An antibody Fv against the FKBP-type domain of trigger factor

The starting design is an antibody Fv that sits, mainly through its CDR-H3 loop, on the FKBP-type prolyl isomerase domain of trigger factor from Alcanivorax borkumensis. The structures and binding effects described here, however plausible, are computed rather than measured.

Target sequence: GDRVNIDFKGLKDGEAFEGGTAEGQNLELGSGQMIPGFEDGIVGMKAGEEKDIDVTFPEDYQSEDLKGQAVVFHIKVNKVEGKALP

Starting design: VH: QVQLPESGPRLVKPSETLSLTCSVSGESINSKDHYWTWIRQHPGKGLEWIGNIKYSGSTDYSPSLKTRLTISIDTSKNQFYLRLNSATAADTAVYYCARESPIAFFLYHPSLSMDVWGQGTTVTVSS VL: DIVMTQSPLSLPVTPGEPASISCRSSQSLLHSRGSNYLDWYLQKPGQSPQLLIYLASFRASGVPDRFSGSGSGTYFTLKISRVEAEDVGVYYCMQNLETPYTFGQGTKVEIK

Predicted structure:
């Protein structure tokens, strides 16, 4: 259940991919909405913290260019609501 | 920057075919993930999704228009088209083309949203 | 077809005050993994519609944080925390769970 506000930028082979970048997005951790590994990489981050998270898209993903692909998301946590995690 | 200008005749006589072109600039229409979409707005009413097409030629049509509707694509011209046969006064509307794109590739199930719209063109069906 | 019903259809507002628009769907828009397939669009006077909110609660690029979406299943709300003059126009909800995608009737927001 914690909610976070984040900026993120997805990179495939070092290049930003369309649809992988957002700013000021409110996410609810534990929701199950996100691709595997994305939300797990955010757990424990503090406001102001930045982190690179390695994510592999599911083999059956909707995008032909991204299915099965390993990418890196640059994450910046802007705000943490609910339980603060050190 | 992606732009989607619509063009075609602004006046169509009843029983004739309404034909519109959407010219895509700033991006190749050949994208595998995007759908190219027609939406219309009737006078004093809201928005109606008409249908879409992928680069492959695969289409999905509103059931209410399906029997009269053809959407086609020409990837070499970077254009897609609306053809609506047997026009009636009820087809009078502002017609928009739009890019229907998966948004939020951080989600397991991305949204297909109209993230780019043309400026719209008014088509009047009148004798 | 999924029927989308907005309320109110006309919403006069005073700048600086909050505004709220509701949208109901004739069937659940909740998909697996908790996503609700509901967009909000704004059509400013003389302009084409523009995407504001997707998947019920995520802001589109460039949309100010005074806009927020919430809701799940069959009932959804768009809120503007402090209305500005530039927020006037017609707001539409749209379901994109299944084709044909369908819009609400629109809510006209105007300064009183």
């Amino acid at each position: 259940g914690d909610r976070v506000n984040i900026d993120f930028k997805g990179l495939k082979d070092g290049e930003a991919f369309e649809g992988g970048t957002a700013e000021g997005q409110n996410l609810e951790l534990g929701s199950g909405q996100m691709i595997p590994g994305f939300e797990d990489g955010i757990v424990g981050m503090k406001a102001g913290e930045e982190k690179d998270i390695d994510v592999t898209f599911p083999e059956d993903y909707q995008s032909e260019d991204l299915k099965g692909q390993a990418v890196v998301f640059h994450i910046k946590v802007n705000k943490v609501e609910g339980k603060a995690l050190p | 920057q992606v732009q989607l200008p619509e063009s075609g005749p602004r006046l169509v006589k009843p029983s004739e075919t309404l034909s519109l072109t959407c010219s895509v600039s700033g991006e190749s229409i050949n994208s595998k993930d995007h759908y190219w979409t027609w939406i219309r707005q009737h006078p004093g009413k809201g928005l109606e999704w008409i249908g879409n097409i992928k680069y492959s030629g695969s289409t999905d049509y509103s059931p209410s228009l399906k029997t009269r509707l053809t959407i086609s694509i020409d990837t070499s011209k970077n254009q897609f088209y609306l053809r609506l046969n047997s026009a009636t006064a009820a087809d009078t509307a502002v017609y928009y083309c739009a890019r229907e794109s998966p948004i939020a590739f951080f989600l397991y199930h991305p949204s297909l949203s109209m993230d780019v719209w043309g400026q719209g063109t008014t088509v009047t069906v009148s004798s | 077809d999924i029927v989308m019903t907005q309320s109110p259809l006309s919403l006069p507002v005073t700048p600086g005050e909050p505004a709220s628009i509701s949208c109901r769907s004739s069937q659940s828009l909740l998909h697996s993994r908790g996503s609700n397939y509901l967009d909000w669009y704004l059509q400013k006077p003389g302009q084409s519609p523009q995407l504001l909110i997707y998947l019920a609660s995520f802001r589109a690029s460039g949309v100010p944080d005074r806009f927020s979406g919430s809701g799940s299943g069959t009932y959804f709300t768009l809120k503007i925390s402090r209305v500005e003059a530039e927020d006037v126009g017609v707001y539409y909800c749209m379901q994109n769970l299944e084709t044909p995608y369908t819009f609400g009737q629109g809510t006209k927001v105007e300064i009183k």

Numbering is sequential along each chain. Binder residues are marked VH or VL, and unmarked residues belong to the target.

In CDR-H3, VH F105 lies against a patch that includes F57, Y61 and L66, while VH F106 meets the hydrophobic F8, L27 and F38. The backbone of VH residues 105 to 108 hydrogen-bonds to G19, I35, Y61 and Q33, respectively. VH P110 rests on Y61 and Q62. On the flanks, CDR-H1 meets S63 and E64, CDR-L1 meets Q33, and CDR-L2 reaches G24, Q25 and L27. This design is the first baseline, and a mutation is carried forward only when its trial improves on the baseline.

Trial 1 combines VH R99P with VL F58N and scores below the baseline. The proline removes a salt bridge from CDR-H3 to E18, and in CDR-L2 the asparagine trades packing against L27 for a hydrogen bond to the N26 backbone. Either loss could be responsible.

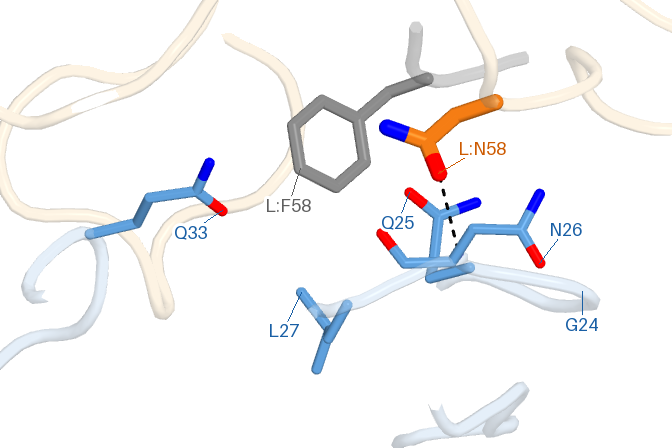
VL F58N near target N26 and L27, with the old side chain in gray, the new one in orange and target residues in blue. Dashes in these pictures mark polar contacts in a single prediction; the description keeps to bonds found in a majority of the models.

With VH L107R in trial 2, computed binding goes down. Leucine lies against Q33 and M34, whereas arginine keeps the M34 contact and hydrogen-bonds to Q33. The new bond may not repay the cost of partly burying a charge.

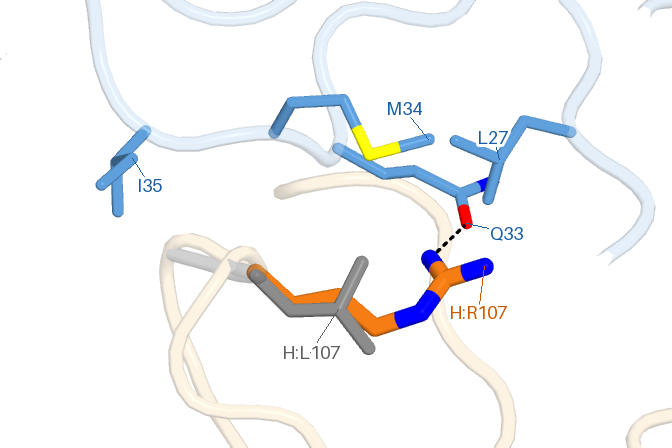
VH L107R beside target Q33 and M34.

Trial 3, VL F58R with VL R59T, is predicted to be tolerated, without gain. The new arginine bonds to the N26 backbone in place of the ring's contact with L27, and the threonine gives up hydrogen bonds to G24 and Q25. This flank appears to accept some rearrangement.

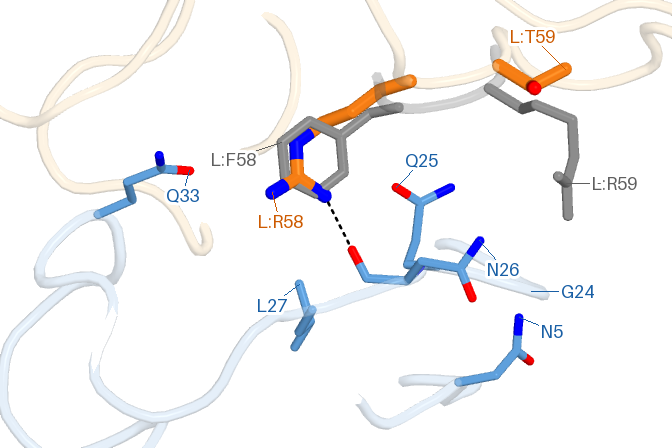
VL F58R and VL R59T near target G24 to L27.

VH P110K, in trial 4, is predicted to weaken binding. Lysine still touches Q62 but leaves Y61, and CDR-H1 loses its contacts with E64. Proline rings often stack well on aromatic side chains, a fit that a flexible lysine may not reproduce.

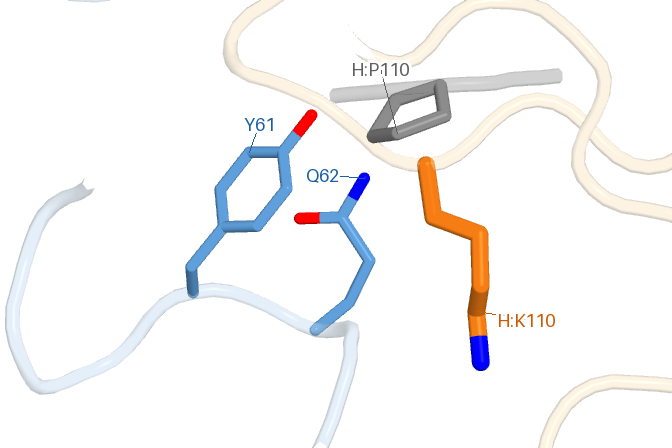
VH P110K beside target Y61 and Q62.

Trial 5 makes VH Y108M and scores level with the baseline. Methionine preserves the backbone hydrogen bond to Q33 and the packing against P36 and P58, and also reaches I35. The aromatic ring therefore seems dispensable.

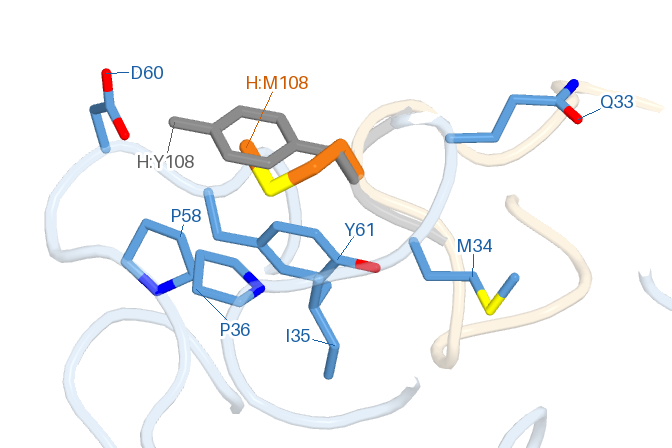
VH Y108M near target I35, P36 and P58.

Trial 6 makes VH Y108R, which is superior by the score and enters the baseline. The backbone bond to Q33 remains, while the packing against P36 and P58 disappears. These contacts do not explain the gain, although a positive charge may suit this acidic target, whose D60 lies nearby.

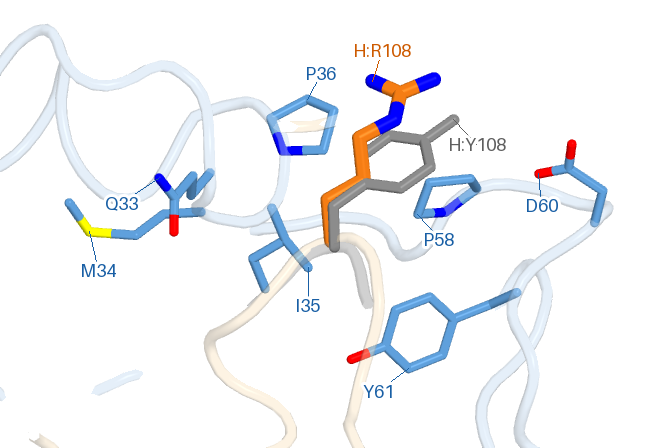
VH Y108R near target P36, P58 and D60.

In trial 7, VH K32D with VH R108I is predicted to be damaging. The aspartate keeps CDR-H1 against E64, and the isoleucine adds packing with Q33, I35 and P58. The pair also removes two positive charges and sets an acid beside E64, so poorer electrostatics may outweigh the added packing.

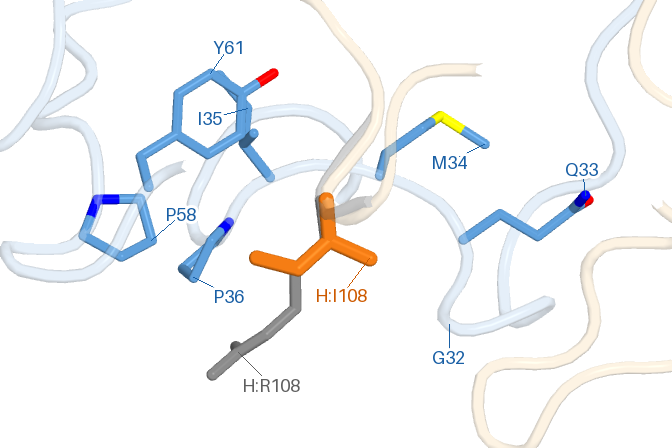
VH R108I near target Q33, I35 and P58.

VH L107K, in trial 8, is inferior by the score. Like arginine before it, lysine hydrogen-bonds to Q33 and lies against M34. The two results suggest that a long cation is poorly suited to this spot, despite the target's overall negative charge.

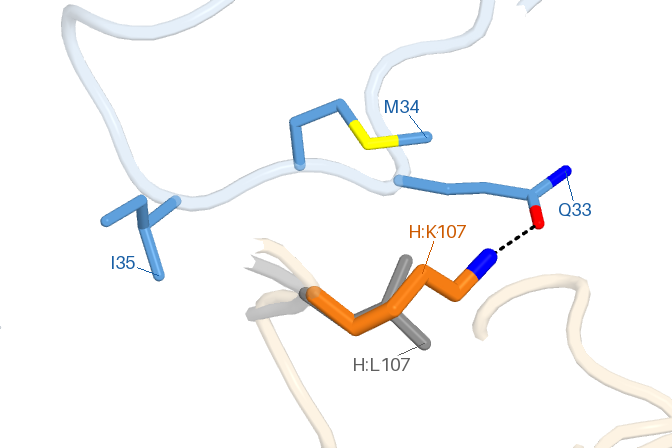
VH L107K beside target Q33 and M34.

VH L107V, in trial 9, is predicted to strengthen binding and is carried forward. Valine keeps the backbone bond to Y61 but sheds leucine's contact with Q33. Next to it, VH F106 shifts from L27 to F73, and VH F105 loses touch with E18 and F57. The compact, beta-branched side chain may let the loop settle more favorably.

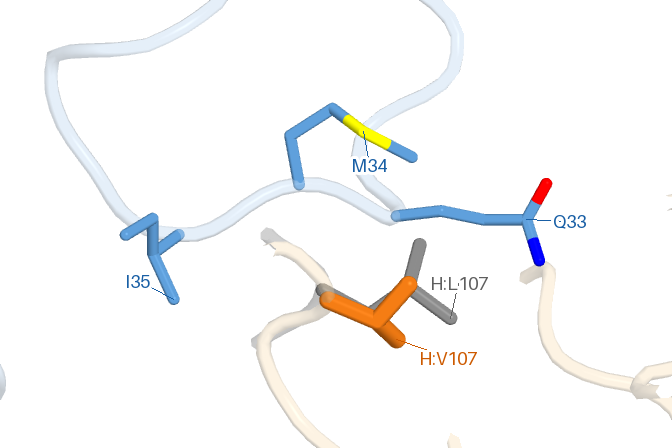
VH L107V beside target Q33, M34 and I35.

Trial 10 shortens another CDR-H3 residue with VH I103V, and computed binding is essentially unchanged. Both side chains merely graze G19, so the missing methyl group has little to affect at the interface.

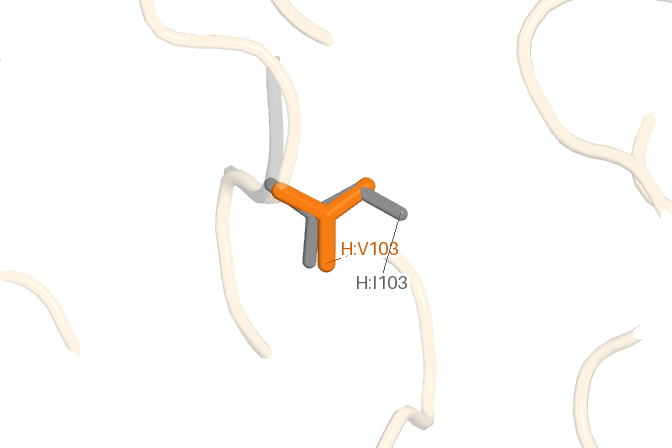
VH I103V, with no target residue close enough to be drawn.

With VL F58S, trial 11 scores below the baseline. The phenylalanine, which now leans on Q33, gives way to a serine that hydrogen-bonds to Q25. VL R59 loses its bonds to G24 and Q25, and VH F106 leaves F73. Since trial 3 tolerates loss of the ring and of those same bonds, the small size of serine or the shift in CDR-H3 may matter more.

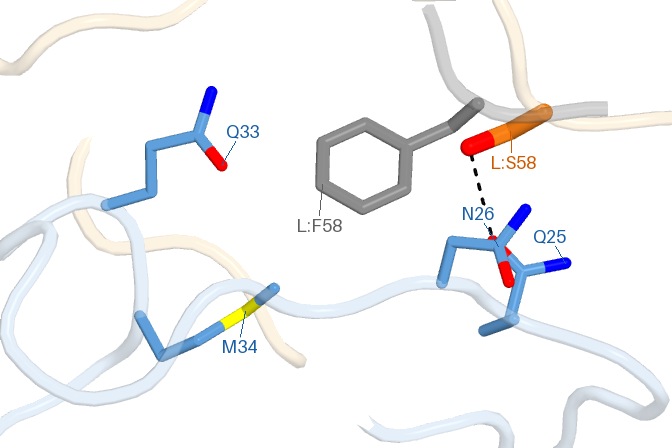
VL F58S near target Q25 and Q33.

Trial 12, VH R108M, is predicted to be tolerated but brings no gain, so arginine stays. In the current baseline the arginine touches P58 and forms a salt bridge with D60. Methionine retains the P58 contact and the backbone bond to Q33, which suggests that the salt bridge is not essential.

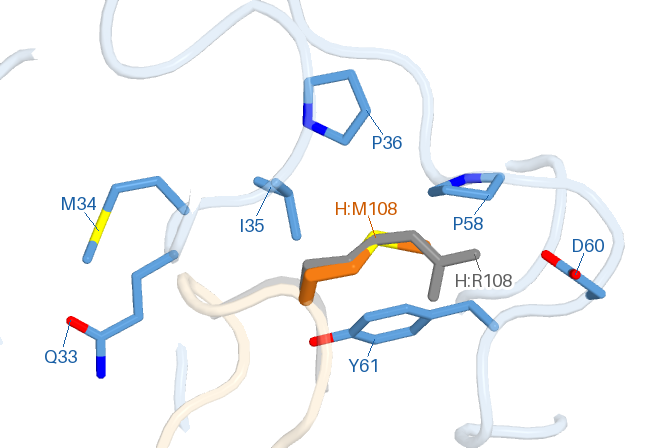
VH R108M near target Q33, P58 and D60.

Trial 13 pairs VH P110T with the framework mutation VL Y54N and scores about the same as the baseline. Threonine exchanges proline's packing for a backbone hydrogen bond to Q62, and asparagine loses a marginal contact with Q25. New CDR-H3 packing against Q33, M34 and P36 may compensate.

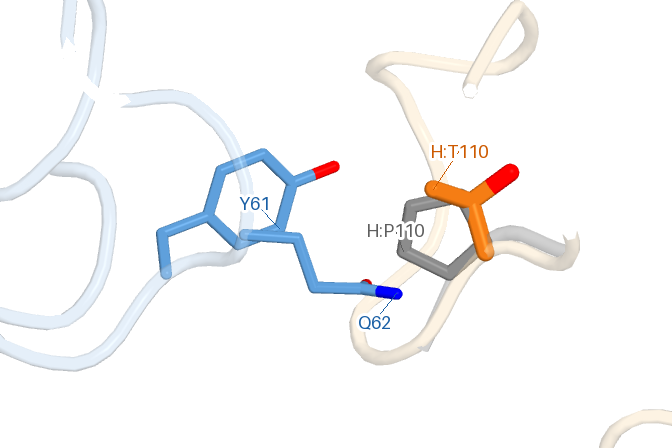
VH P110T beside target Y61 and Q62.

In trial 14, VH R108K comes with VH L112I, and computed binding goes down sharply. Lysine turns from P58 and D60 toward Q33, M34 and the G32 backbone. Isoleucine loses a faint contact with Q62, and VH D33 loses its hydrogen bond to S63. Both mutations are chemically conservative, yet together they may reshape CDR-H3; their effects cannot be separated.

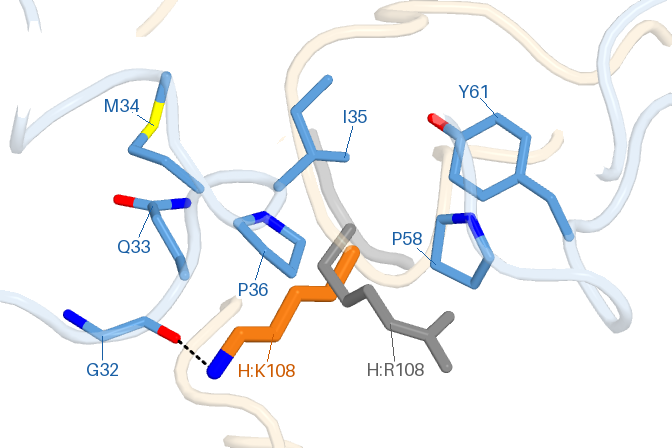
VH R108K near target G32, Q33, M34 and P58.

VH V107Y, in trial 15, is predicted to be strongly damaging. Tyrosine keeps the backbone bond to Y61 and adds packing against M34, while VH F106 moves from F73 toward M34 and F38. The bulky ring plausibly disturbs the seating of the loop, consistent with valine faring best of the residues tried here.

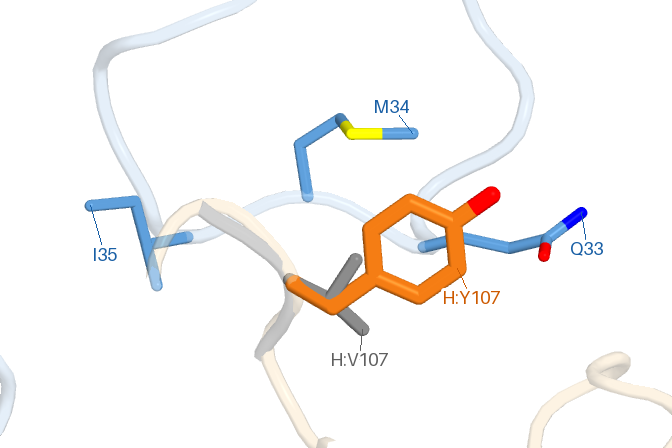
VH V107Y beside target Q33, M34 and I35.

Trial 16 makes VH F106I and is inferior by the score. Isoleucine retains the contacts with F8 and F73 and the backbone bond to I35, and also touches M34 and F38. A flat aromatic ring probably fits this phenylalanine-lined pocket better than a branched chain, even one that touches more of it.

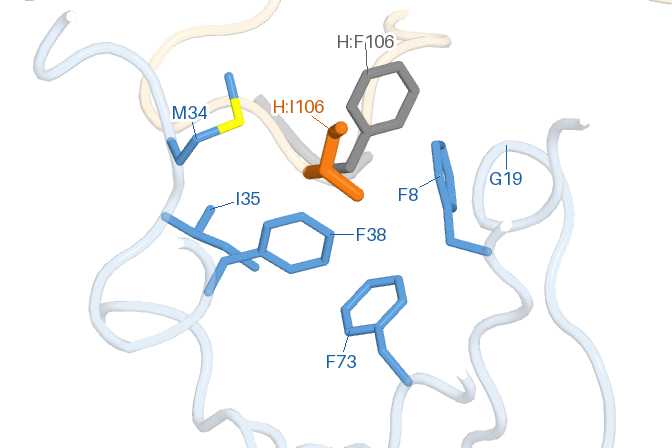
VH F106I among target F8, M34, F38 and F73.

Trial 17 combines VH A104S with VL R33K, and the pair is predicted to be advantageous and joins the baseline. In CDR-H3, serine only brushes G19 and Y61, as alanine does, and in CDR-L1 the lysine comes just within reach of G32 and Q33. Elsewhere, E18 exchanges its salt bridge with VH R99 for a hydrogen bond and packing with VH H34, and VH D33 leaves S63. The benefit may be indirect, and neither mutation can be credited alone.

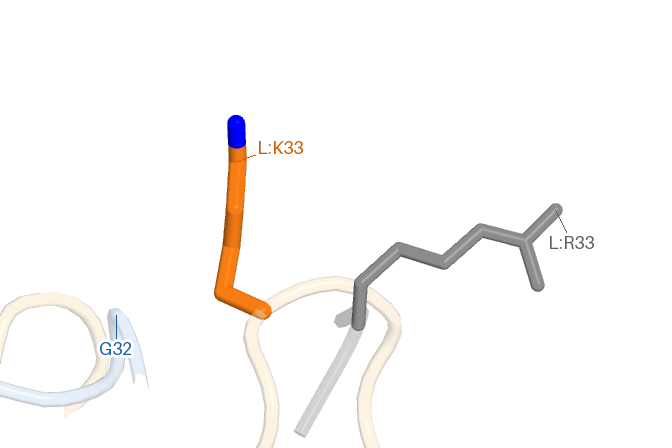
VL R33K near target G32.

Trial 18 combines VH P110M with VH L112I and scores far below the baseline. Methionine touches Q62 and S63 but not Y61, isoleucine has no stable target contact, and VH H34 lets go of E18. VH L112I also features in the steep fall of trial 14, which makes it suspect, though it is never tested alone.

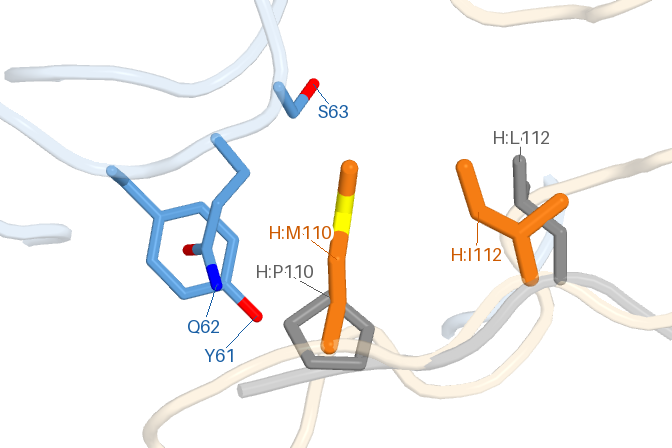
VH P110M and VH L112I near target Y61, Q62 and S63.

The best design overall is that of trial 17, which carries VH A104S, VH L107V, VH Y108R and VL R33K. It scores far above the starting design, and its interface is predicted with confidence.

Final design: VH: QVQLPESGPRLVKPSETLSLTCSVSGESINSKDHYWTWIRQHPGKGLEWIGNIKYSGSTDYSPSLKTRLTISIDTSKNQFYLRLNSATAADTAVYYCARESPISFFVRHPSLSMDVWGQGTTVTVSS VL: DIVMTQSPLSLPVTPGEPASISCRSSQSLLHSKGSNYLDWYLQKPGQSPQLLIYLASFRASGVPDRFSGSGSGTYFTLKISRVEAEDVGVYYCMQNLETPYTFGQGTKVEIK

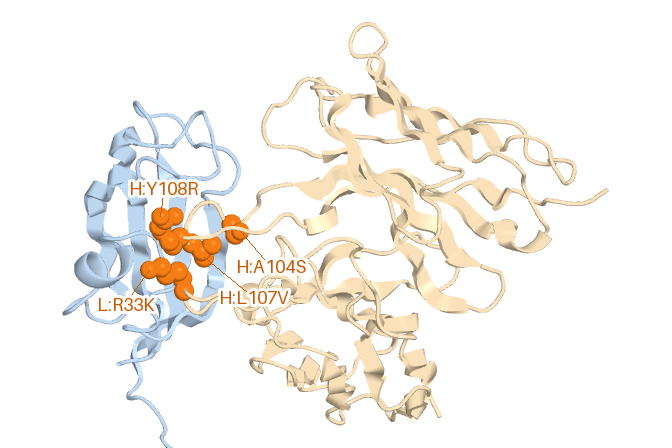
The whole final complex, with the target in pale blue, the binder in pale orange and side chains that differ from the start as orange spheres.

Against this target, the predictions favor a CDR-H3 whose backbone bonds to G19, Q33, I35 and Y61, with VH F105 against Y61 and L66 and an aromatic VH F106 against F8, M34 and F73. They favor compact valine at VH 107 over leucine, long cations and especially tyrosine. At VH 108, near P58 and D60, they favor arginine, with methionine comparable once VH V107 is present. Proline suits VH 110 beside Y61 and Q62, and threonine is tolerated there in a paired change. VH S104 and VL K33 are favored as a pair. The predictions argue against serine at VH 110's counterpart on the light-chain flank, VL 58, and against lysine at VH 110 itself. On evidence from paired mutations only, they also caution against VH P110M, VH L112I, VH R99P and an acid at VH 32 facing E64 and D65. Throughout, added contacts alone are a poor guide to computed binding, which appears to depend more on how well the loop is seated.